Scientist: A loop phenylalanine stands out among the aliphatic and charged side chains at this site on phosphomethylpyrimidine kinase. The binder is a nanobody, numbered sequentially rather than by an antibody scheme.

The target is: MRKKVLTIAGSDSSGGAGIQADLKTMISNGVYGMSCITVITAQNTTGVTKVLEVSPEILDEQLKCVFEDIFPDAVKIGMVSNSELIEVIVKNLKNILQRIL

The starting nanobody is: QVQLQESGGGLVQAGGSLRLSCAASERTSSLLVVGWFRQAPGREREFLAQIFWVIPDAYYAESVKDRTTISRDNAKNTVYLEMNNLNADDTGIYFCAAWTMGVIADLGEFPYWGQGTQVTVSS

Predicted starting complex, target first:
């Protein structure tokens, strides 16, 4: 199987940033890319008009679904300022780190 | 890219204590995890402890957990390692390492490492 990489980031409807840019880069480099969405933006090349942060519960479930099935070799965490979402990410990562260490 | 600088190494008497600092210099980095490792001459690098930046959790290697404390000072962007009751087996180079937002990190590895600080335990 190819190297598997998870990006945990926002969704950018313009495709220029967030999980969209990350997945494009992963495809270009022959990597099996996966994503967990932290925020949905209504965004084009000139700006962002609306933002919907995901709930901690749905982020947690996305992470569990990924880690239970196609365990990533590497992870990228995009910039996240919401402390509740950061806590969900870190708690899921510490469970993984305990299994690896 | 974050840069890590360890300090506080040197000569310590057996039975004594050490307190090491790891200063992170990066205005744009968001630290996620900081860990401490050590390497004795002729041996592989050994995990000691790690601390998470957002949650209060810390993890310790079983071999040192009874005498080791990792802590952080968020205002100074600095992590500390304290270890008591030192013995000759504690001699080695001590490294801090970090994982930050915005970078791809292989699971089980830290993407950023300091230069290390020497600790020598004398009898």
């Amino acid at each position: 199987m190819r190297k598997k990489v998870l990006t945990i980031a926002g969704s950018d409807s313009s495709g220029g940033a967030g999980i969209q840019a990350d997945l494009k880069t992963m495809i270009s480099n022959g990597v099996y890319g996966m994503s967990c969405i932290t925020v949905i933006t209504a965004q084009n090349t000139t700006g962002v008009t609306k933002v919907l942060e995901v709930s901690p519960e749905i982020l947690d479930e996305q992470l569990k679904c990924v880690f239970e099935d196609i365990f990533p070799d590497a992870v990228k965490i995009g910039m996240v300022s919401n402390s509740e979402l950061i806590e969900v990410i870190v708690k899921n990562l510490k469970n993984i780190l305990q299994r690896i260490l | 890219q974050v840069q890590l600088q360890e300090s506080g190494g040197g000569l310590v008497q057996a039975g004594g204590s050490l307190r090491l600092s790891c200063a992170a210099s990066e205005r744009t980095s968001s630290l996620l995890v900081v860990g401490w490792f050590r390497q004795a001459p002729g041996r592989e690098r050994e995990f000691l402890a790690q601390i998470f930046w957002v949650i209060p959790d810390a993890y310790y290697a079983e071999s040192v957990k009874d005498r080791t404390t990792i802590s952080r000072d968020n205002a100074k962007n600095t992590v500390y390692l304290e270890m008591n009751n030192l013995n000759a087996d504690d001699t080695g180079i001590y490294f801090c390492a970090a994982w930050t937002m915005g970078v791809i990190a292989d699971l089980g590895e830290f993407p950023y490492w300091g230069q290390g600080t020497q600790v020598t335990v004398s009898s």

Colleague: The structures are computed rather than measured, as is every verdict on whether a substitution strengthens, weakens or maintains binding.

Scientist: In the binder's CDR3, L107 rests against that phenylalanine, target F71, along with P72, V75 and I100, and makes a backbone hydrogen bond with target D73. What does L107->K do?

Colleague: It ranks worse than the start. Lysine keeps the backbone bond and target I100 but loses the other packing, probably because its charged tip suits this nonpolar patch poorly.

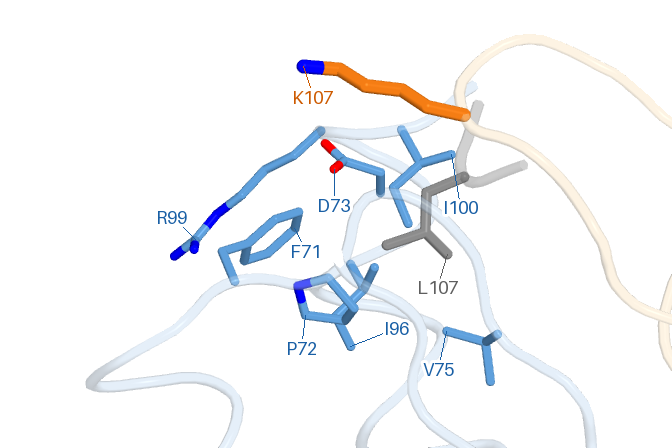
L107->K near target F71, P72, V75 and I100, with the old side chain gray, the new one orange and target residues blue. Throughout, dashed lines are the polar contacts of just the one model drawn; the description keeps to bonds found in a majority of the models.

Scientist: And I55->R/D106->N/L107->N? Binder I55, in CDR2, lies on target helix residues E87, V90 and K91, while D106 forms a salt bridge with target K3.

Colleague: Predicted affinity decreases sharply, and no reliable binding geometry emerges. Losing hydrophobic side chains is a plausible cause, but the substitutions cannot be separated.

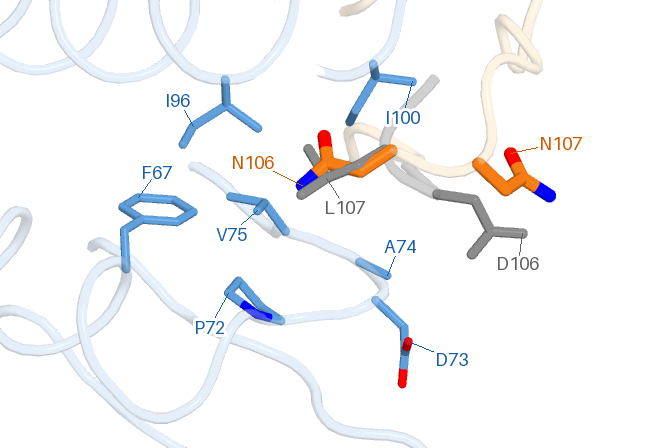
L107->N and D106->N, laid onto the earlier design's pose, near target P72, D73 and V75.

Scientist: Binder L32, in CDR1, touches target I77. How about L32->E/L107->W?

Colleague: This candidate ranks far worse, and its placement is uncertain. A charge beside target I77 could be responsible, as could an oversized ring at binder 107.

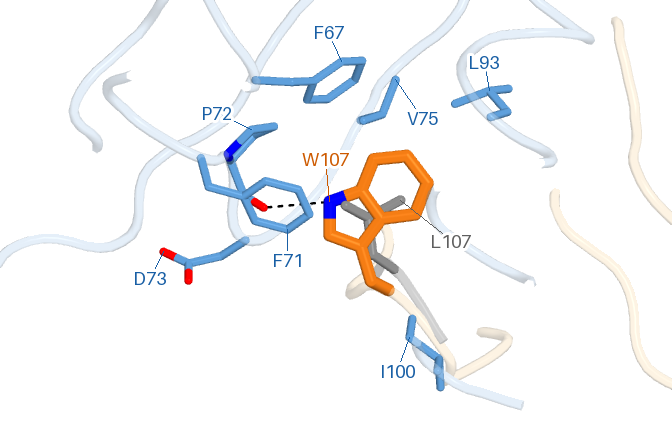
L107->W near target F67, F71, V75 and L93.

Scientist: What about L32->I/M101->L/I104->T? Binder M101 contacts target M79 and I86, and binder I104 leans on target K76.

Colleague: The predicted effect is positive, making this the current lead. Binder I32 retains target I77, which binder L101 and W99 now also reach. L101 keeps target M79, while T104 only grazes the strands. Closer packing around target I77 may explain the gain, though no single substitution can take credit.

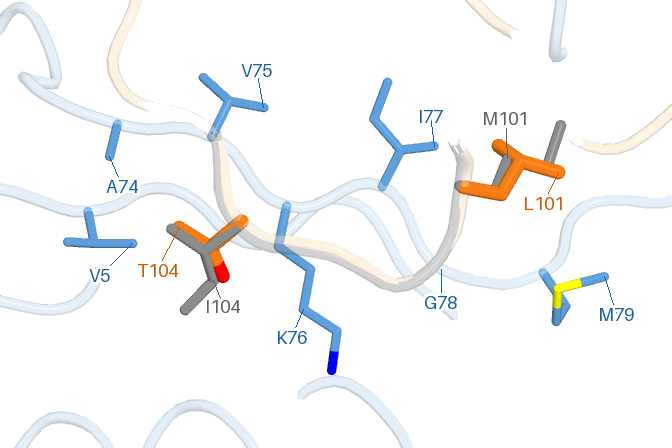
M101->L and I104->T near target K76, I77 and M79.

Scientist: In this lead, binder L107 sits against target F71 and V75. What happens with L107->P?

Colleague: It is expected to reduce affinity greatly. Proline touches target D73 and I96 instead, the backbone bond disappears, and binder W99 loses target L93. Proline has no amide hydrogen and restricts the backbone, which probably disrupts the pairing.

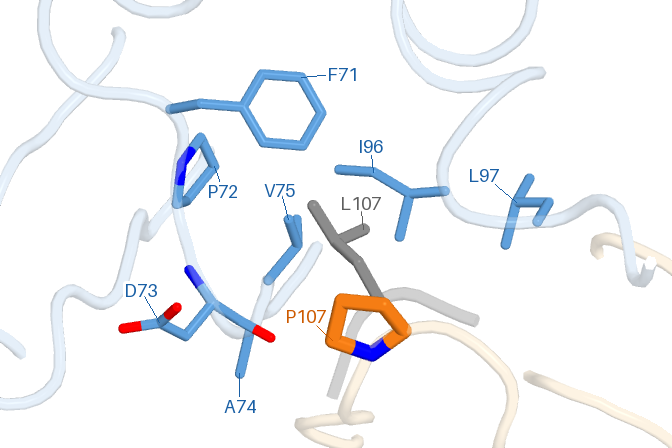
L107->P near target F71, D73, V75 and I96.

Scientist: Consider D106->E/G108->H. Binder D106 pairs with target K3, and G108 skims target L97, I100 and L101.

Colleague: Predicted affinity decreases. Glutamate keeps the salt bridge and histidine just brushes target I100. Binder W99 loses target I77, although binder V54 gains target V90. The loop may need glycine's flexibility, but neither substitution is isolated.

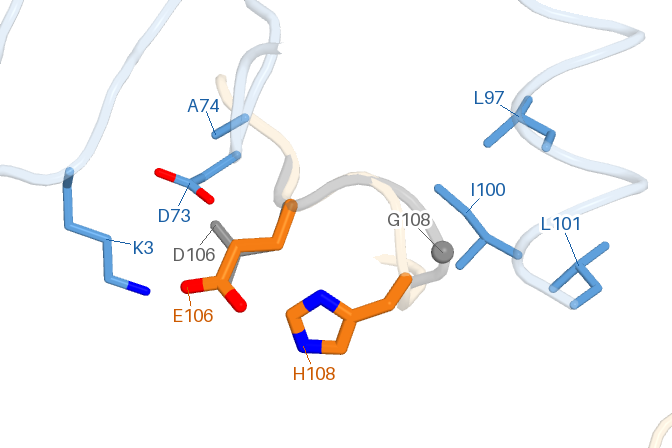
D106->E/G108->H near target K3, L97 and I100.

Scientist: Binder D57 lies against target K94 and forms a salt bridge with it. How does D57->Y/L107->Y fare?

Colleague: It ranks far worse, with no dependable model of the complex. It removes a charge partner and may crowd the leucine's patch.

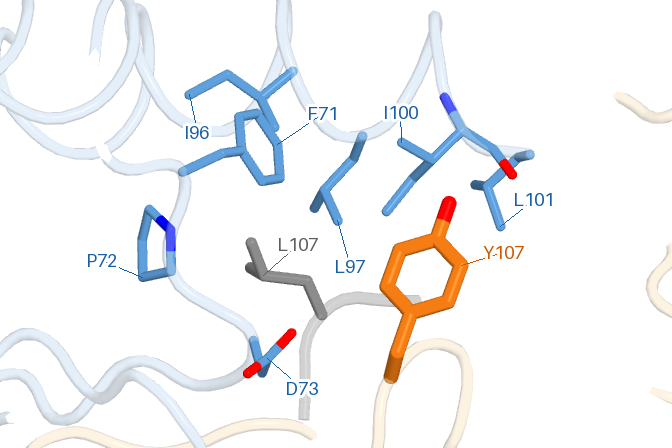
L107->Y, laid onto the earlier design's pose, near target F71, L97 and I100.

Scientist: And D57->N/L107->Y, at the same positions?

Colleague: The predicted effect is strongly negative, again without a trustworthy pose. The shared tyrosine is suspect, but both candidates also remove binder D57's charge, so the cause stays open.

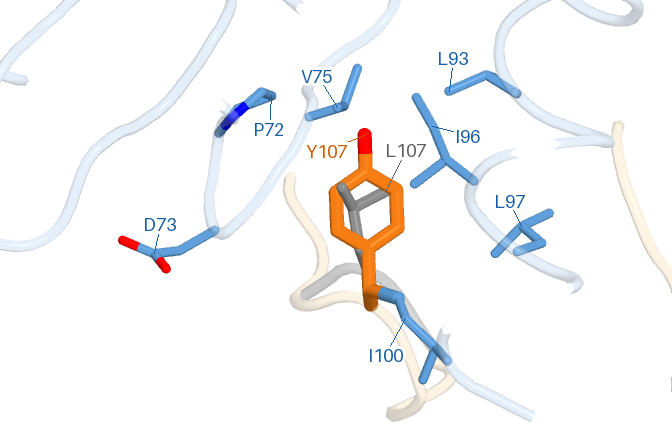
L107->Y near target V75, L93, I96 and L97.

Scientist: Binder V54 contacts target I86 and E87, while P56 has no consistent partner. What about V54->A/P56->G?

Colleague: The pair is expected to enhance affinity, and both join the current lead. Alanine only grazes target I86 and V90, and glycine makes no lasting contact. The contacts don't explain the gain; perhaps CDR2 settles more easily against the helix.

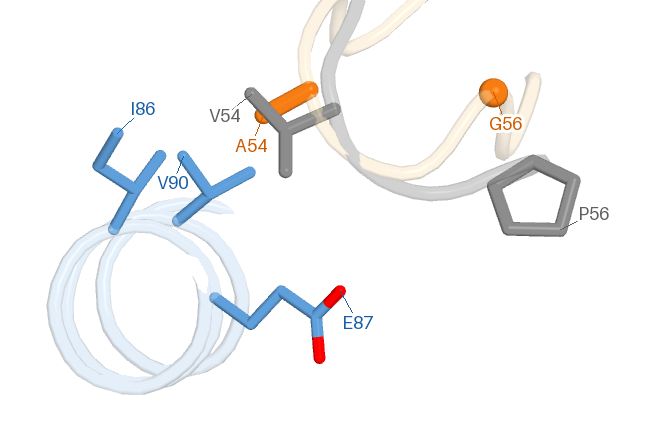
V54->A/P56->G near target I86, E87 and V90.

Scientist: Binder T28, in CDR1, makes no regular contact with the target. Does T28->S matter?

Colleague: Predicted affinity is essentially unchanged, so the current lead keeps threonine. Binder A54 picks up target V90, but serine stays off the interface, which probably explains the indifference.

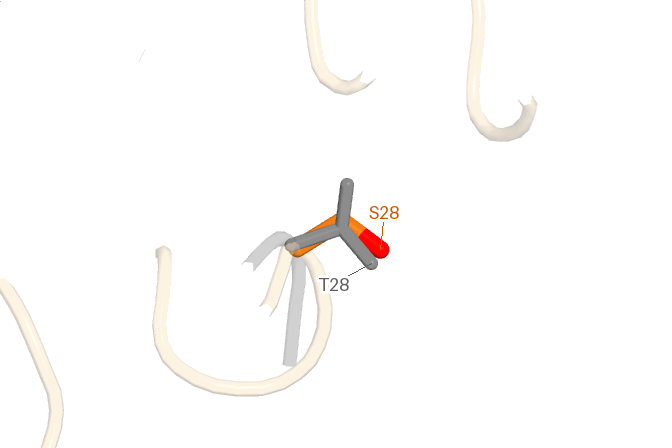
T28->S, with no target residue close enough to draw.

Scientist: D106->R reverses the charge facing target K3. What follows?

Colleague: It ranks about the same and is not carried forward. Arginine puts a positive charge near that lysine at no evident cost, suggesting the salt bridge contributes little.

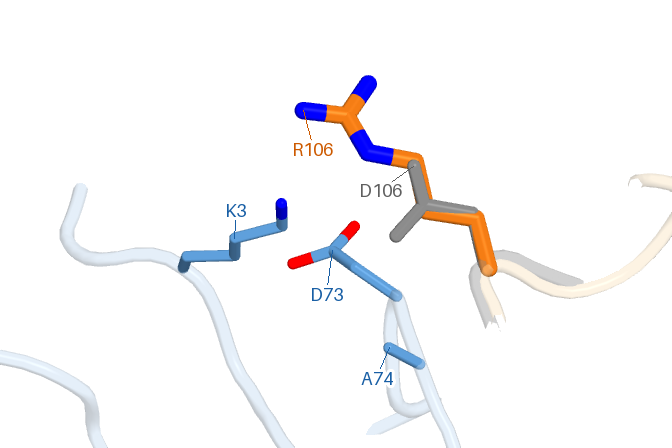
D106->R near target K3, D73 and A74.

Scientist: Binder V33 has no stable target contact. What does V33->I do?

Colleague: Predicted affinity increases, and isoleucine enters the current lead. It lightly touches target L97, and binder A54 settles onto target V90. The extra carbon may fill a small gap beside the helix.

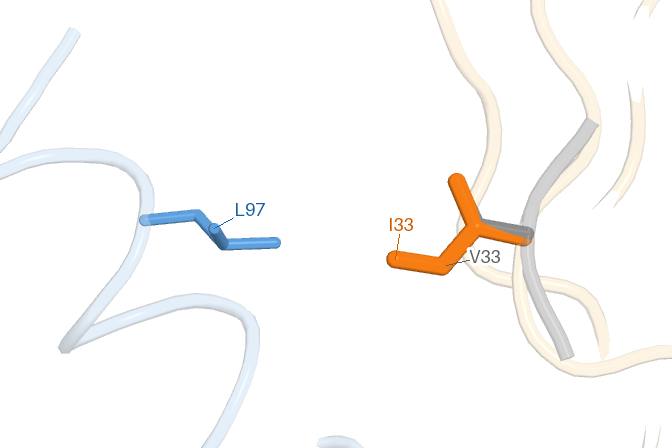
V33->I near target L97.

Scientist: Take I55->G/W99->R/G102->S. Binder I55 still lies on the helix, W99 covers target V75, I77 and L93, and G102 pairs backbones with target I77.

Colleague: That ranks far worse. Glycine loses the helix contacts, arginine trades packing for a hydrogen bond to target V75's backbone, and serine preserves the pairing. Binder Y59 gains a hydrogen bond to target Q98 but leaves target L101. The new polar bonds probably cannot repay the lost hydrophobic burial.

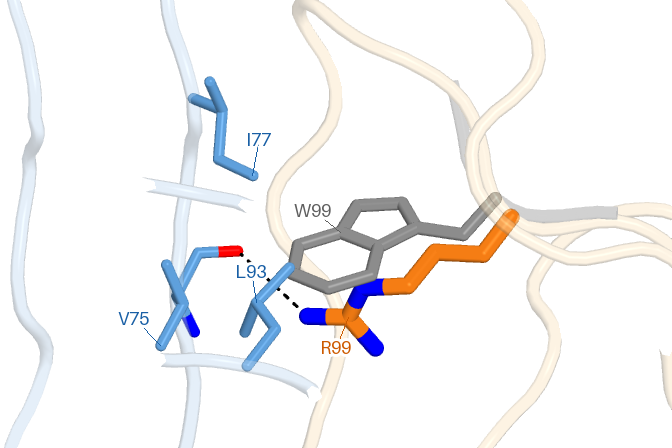
W99->R near target V75, I77 and L93.

Scientist: Binder L107 now touches target L97 as well as F71 and V75. How about L107->E?

Colleague: Predicted affinity decreases steeply. Glutamate keeps the backbone bond but shifts to target R99 and I100, with its charge near target D73. That repulsion, on top of lost packing, may explain why it costs more than lysine does in the starting design.

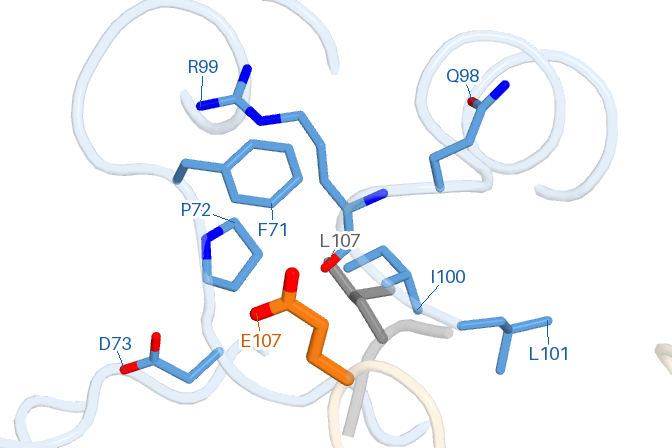
L107->E near target F71, D73, R99 and I100.

Scientist: What of I55->H/L101->T/V103->T? Binder I55 spans target E87, V90 and K91, binder L101 meets target I77 and M79, and V103 brushes target V75 and K76.

Colleague: The predicted effect is negative, and large. Histidine loses target K91, binder T101 loses target M79, and T103 remains marginal. Other contacts shift too, with binder L107 leaving target L97. Thinner nonpolar coverage is a likely cause, though the blame cannot be apportioned.

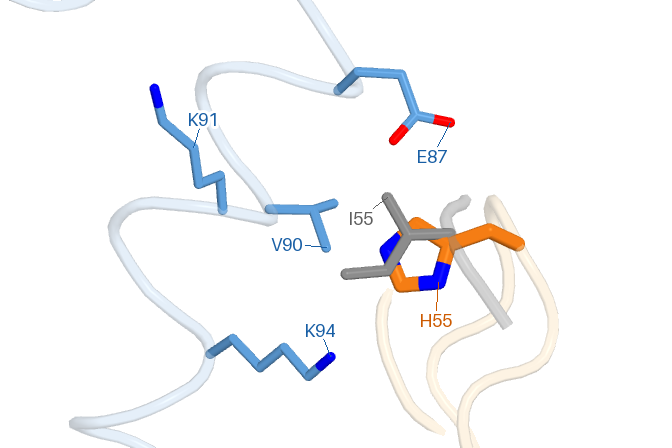
I55->H near target E87, V90, K91 and K94.

Scientist: And A54->Y/V103->Q/A105->V? Binder A54 touches target V90, V103 skims the strand, and A105 bonds backbone to backbone with target V75.

Colleague: This candidate is expected to reduce affinity. Tyrosine adds target I86, glutamine stays peripheral, and valine keeps the backbone bond, so the contacts offer no clear explanation.

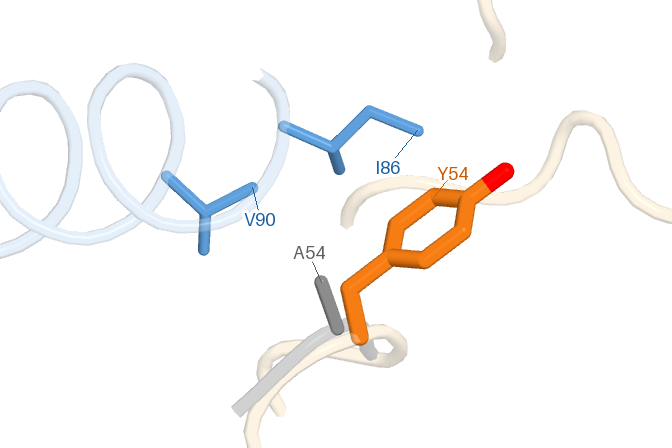
A54->Y near target I86 and V90.

Scientist: Which design comes out best overall?

Colleague: The one carrying L32->I/V33->I/V54->A/P56->G/M101->L/I104->T. It ranks far better than the start, and its interface is predicted with confidence.

Its sequence is: QVQLQESGGGLVQAGGSLRLSCAASERTSSLIIVGWFRQAPGREREFLAQIFWAIGDAYYAESVKDRTTISRDNAKNTVYLEMNNLNADDTGIYFCAAWTLGVTADLGEFPYWGQGTQVTVSS

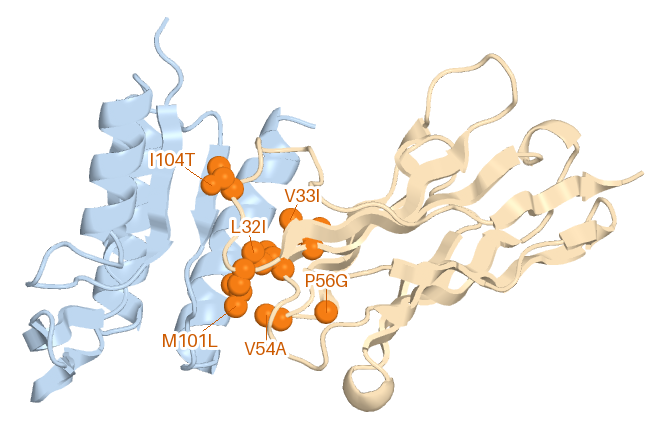
The whole final complex, with the target pale blue, the binder pale orange and side chains that differ from the start as orange spheres.

Scientist: So what does this target want from a binder?

Colleague: The predictions favor a CDR3 whose backbone at G102, A105 and L107 pairs with target I77, V75 and D73, surrounded by hydrophobic side chains. That means leucine at binder 107 against target F71, V75 and L97, with W99 and aliphatic residues at binder 32 and 101 around target I77.

Along the helix, the favored design keeps binder F52 on target V90, K94 and L97, I55 beside it, D57 paired with target K94, and Y59 on target L101. Isoleucine is preferred at binder 33, and small residues at 54 and 56 are favored as a pair. Binder 28 tolerates serine, and 106 even tolerates charge reversal.

The predictions argue most directly against charge or proline at binder 107. With less certainty, since those substitutions come in combinations, they also disfavor large aromatics there and giving up the hydrophobic side chains at binder 55, 99 and 101.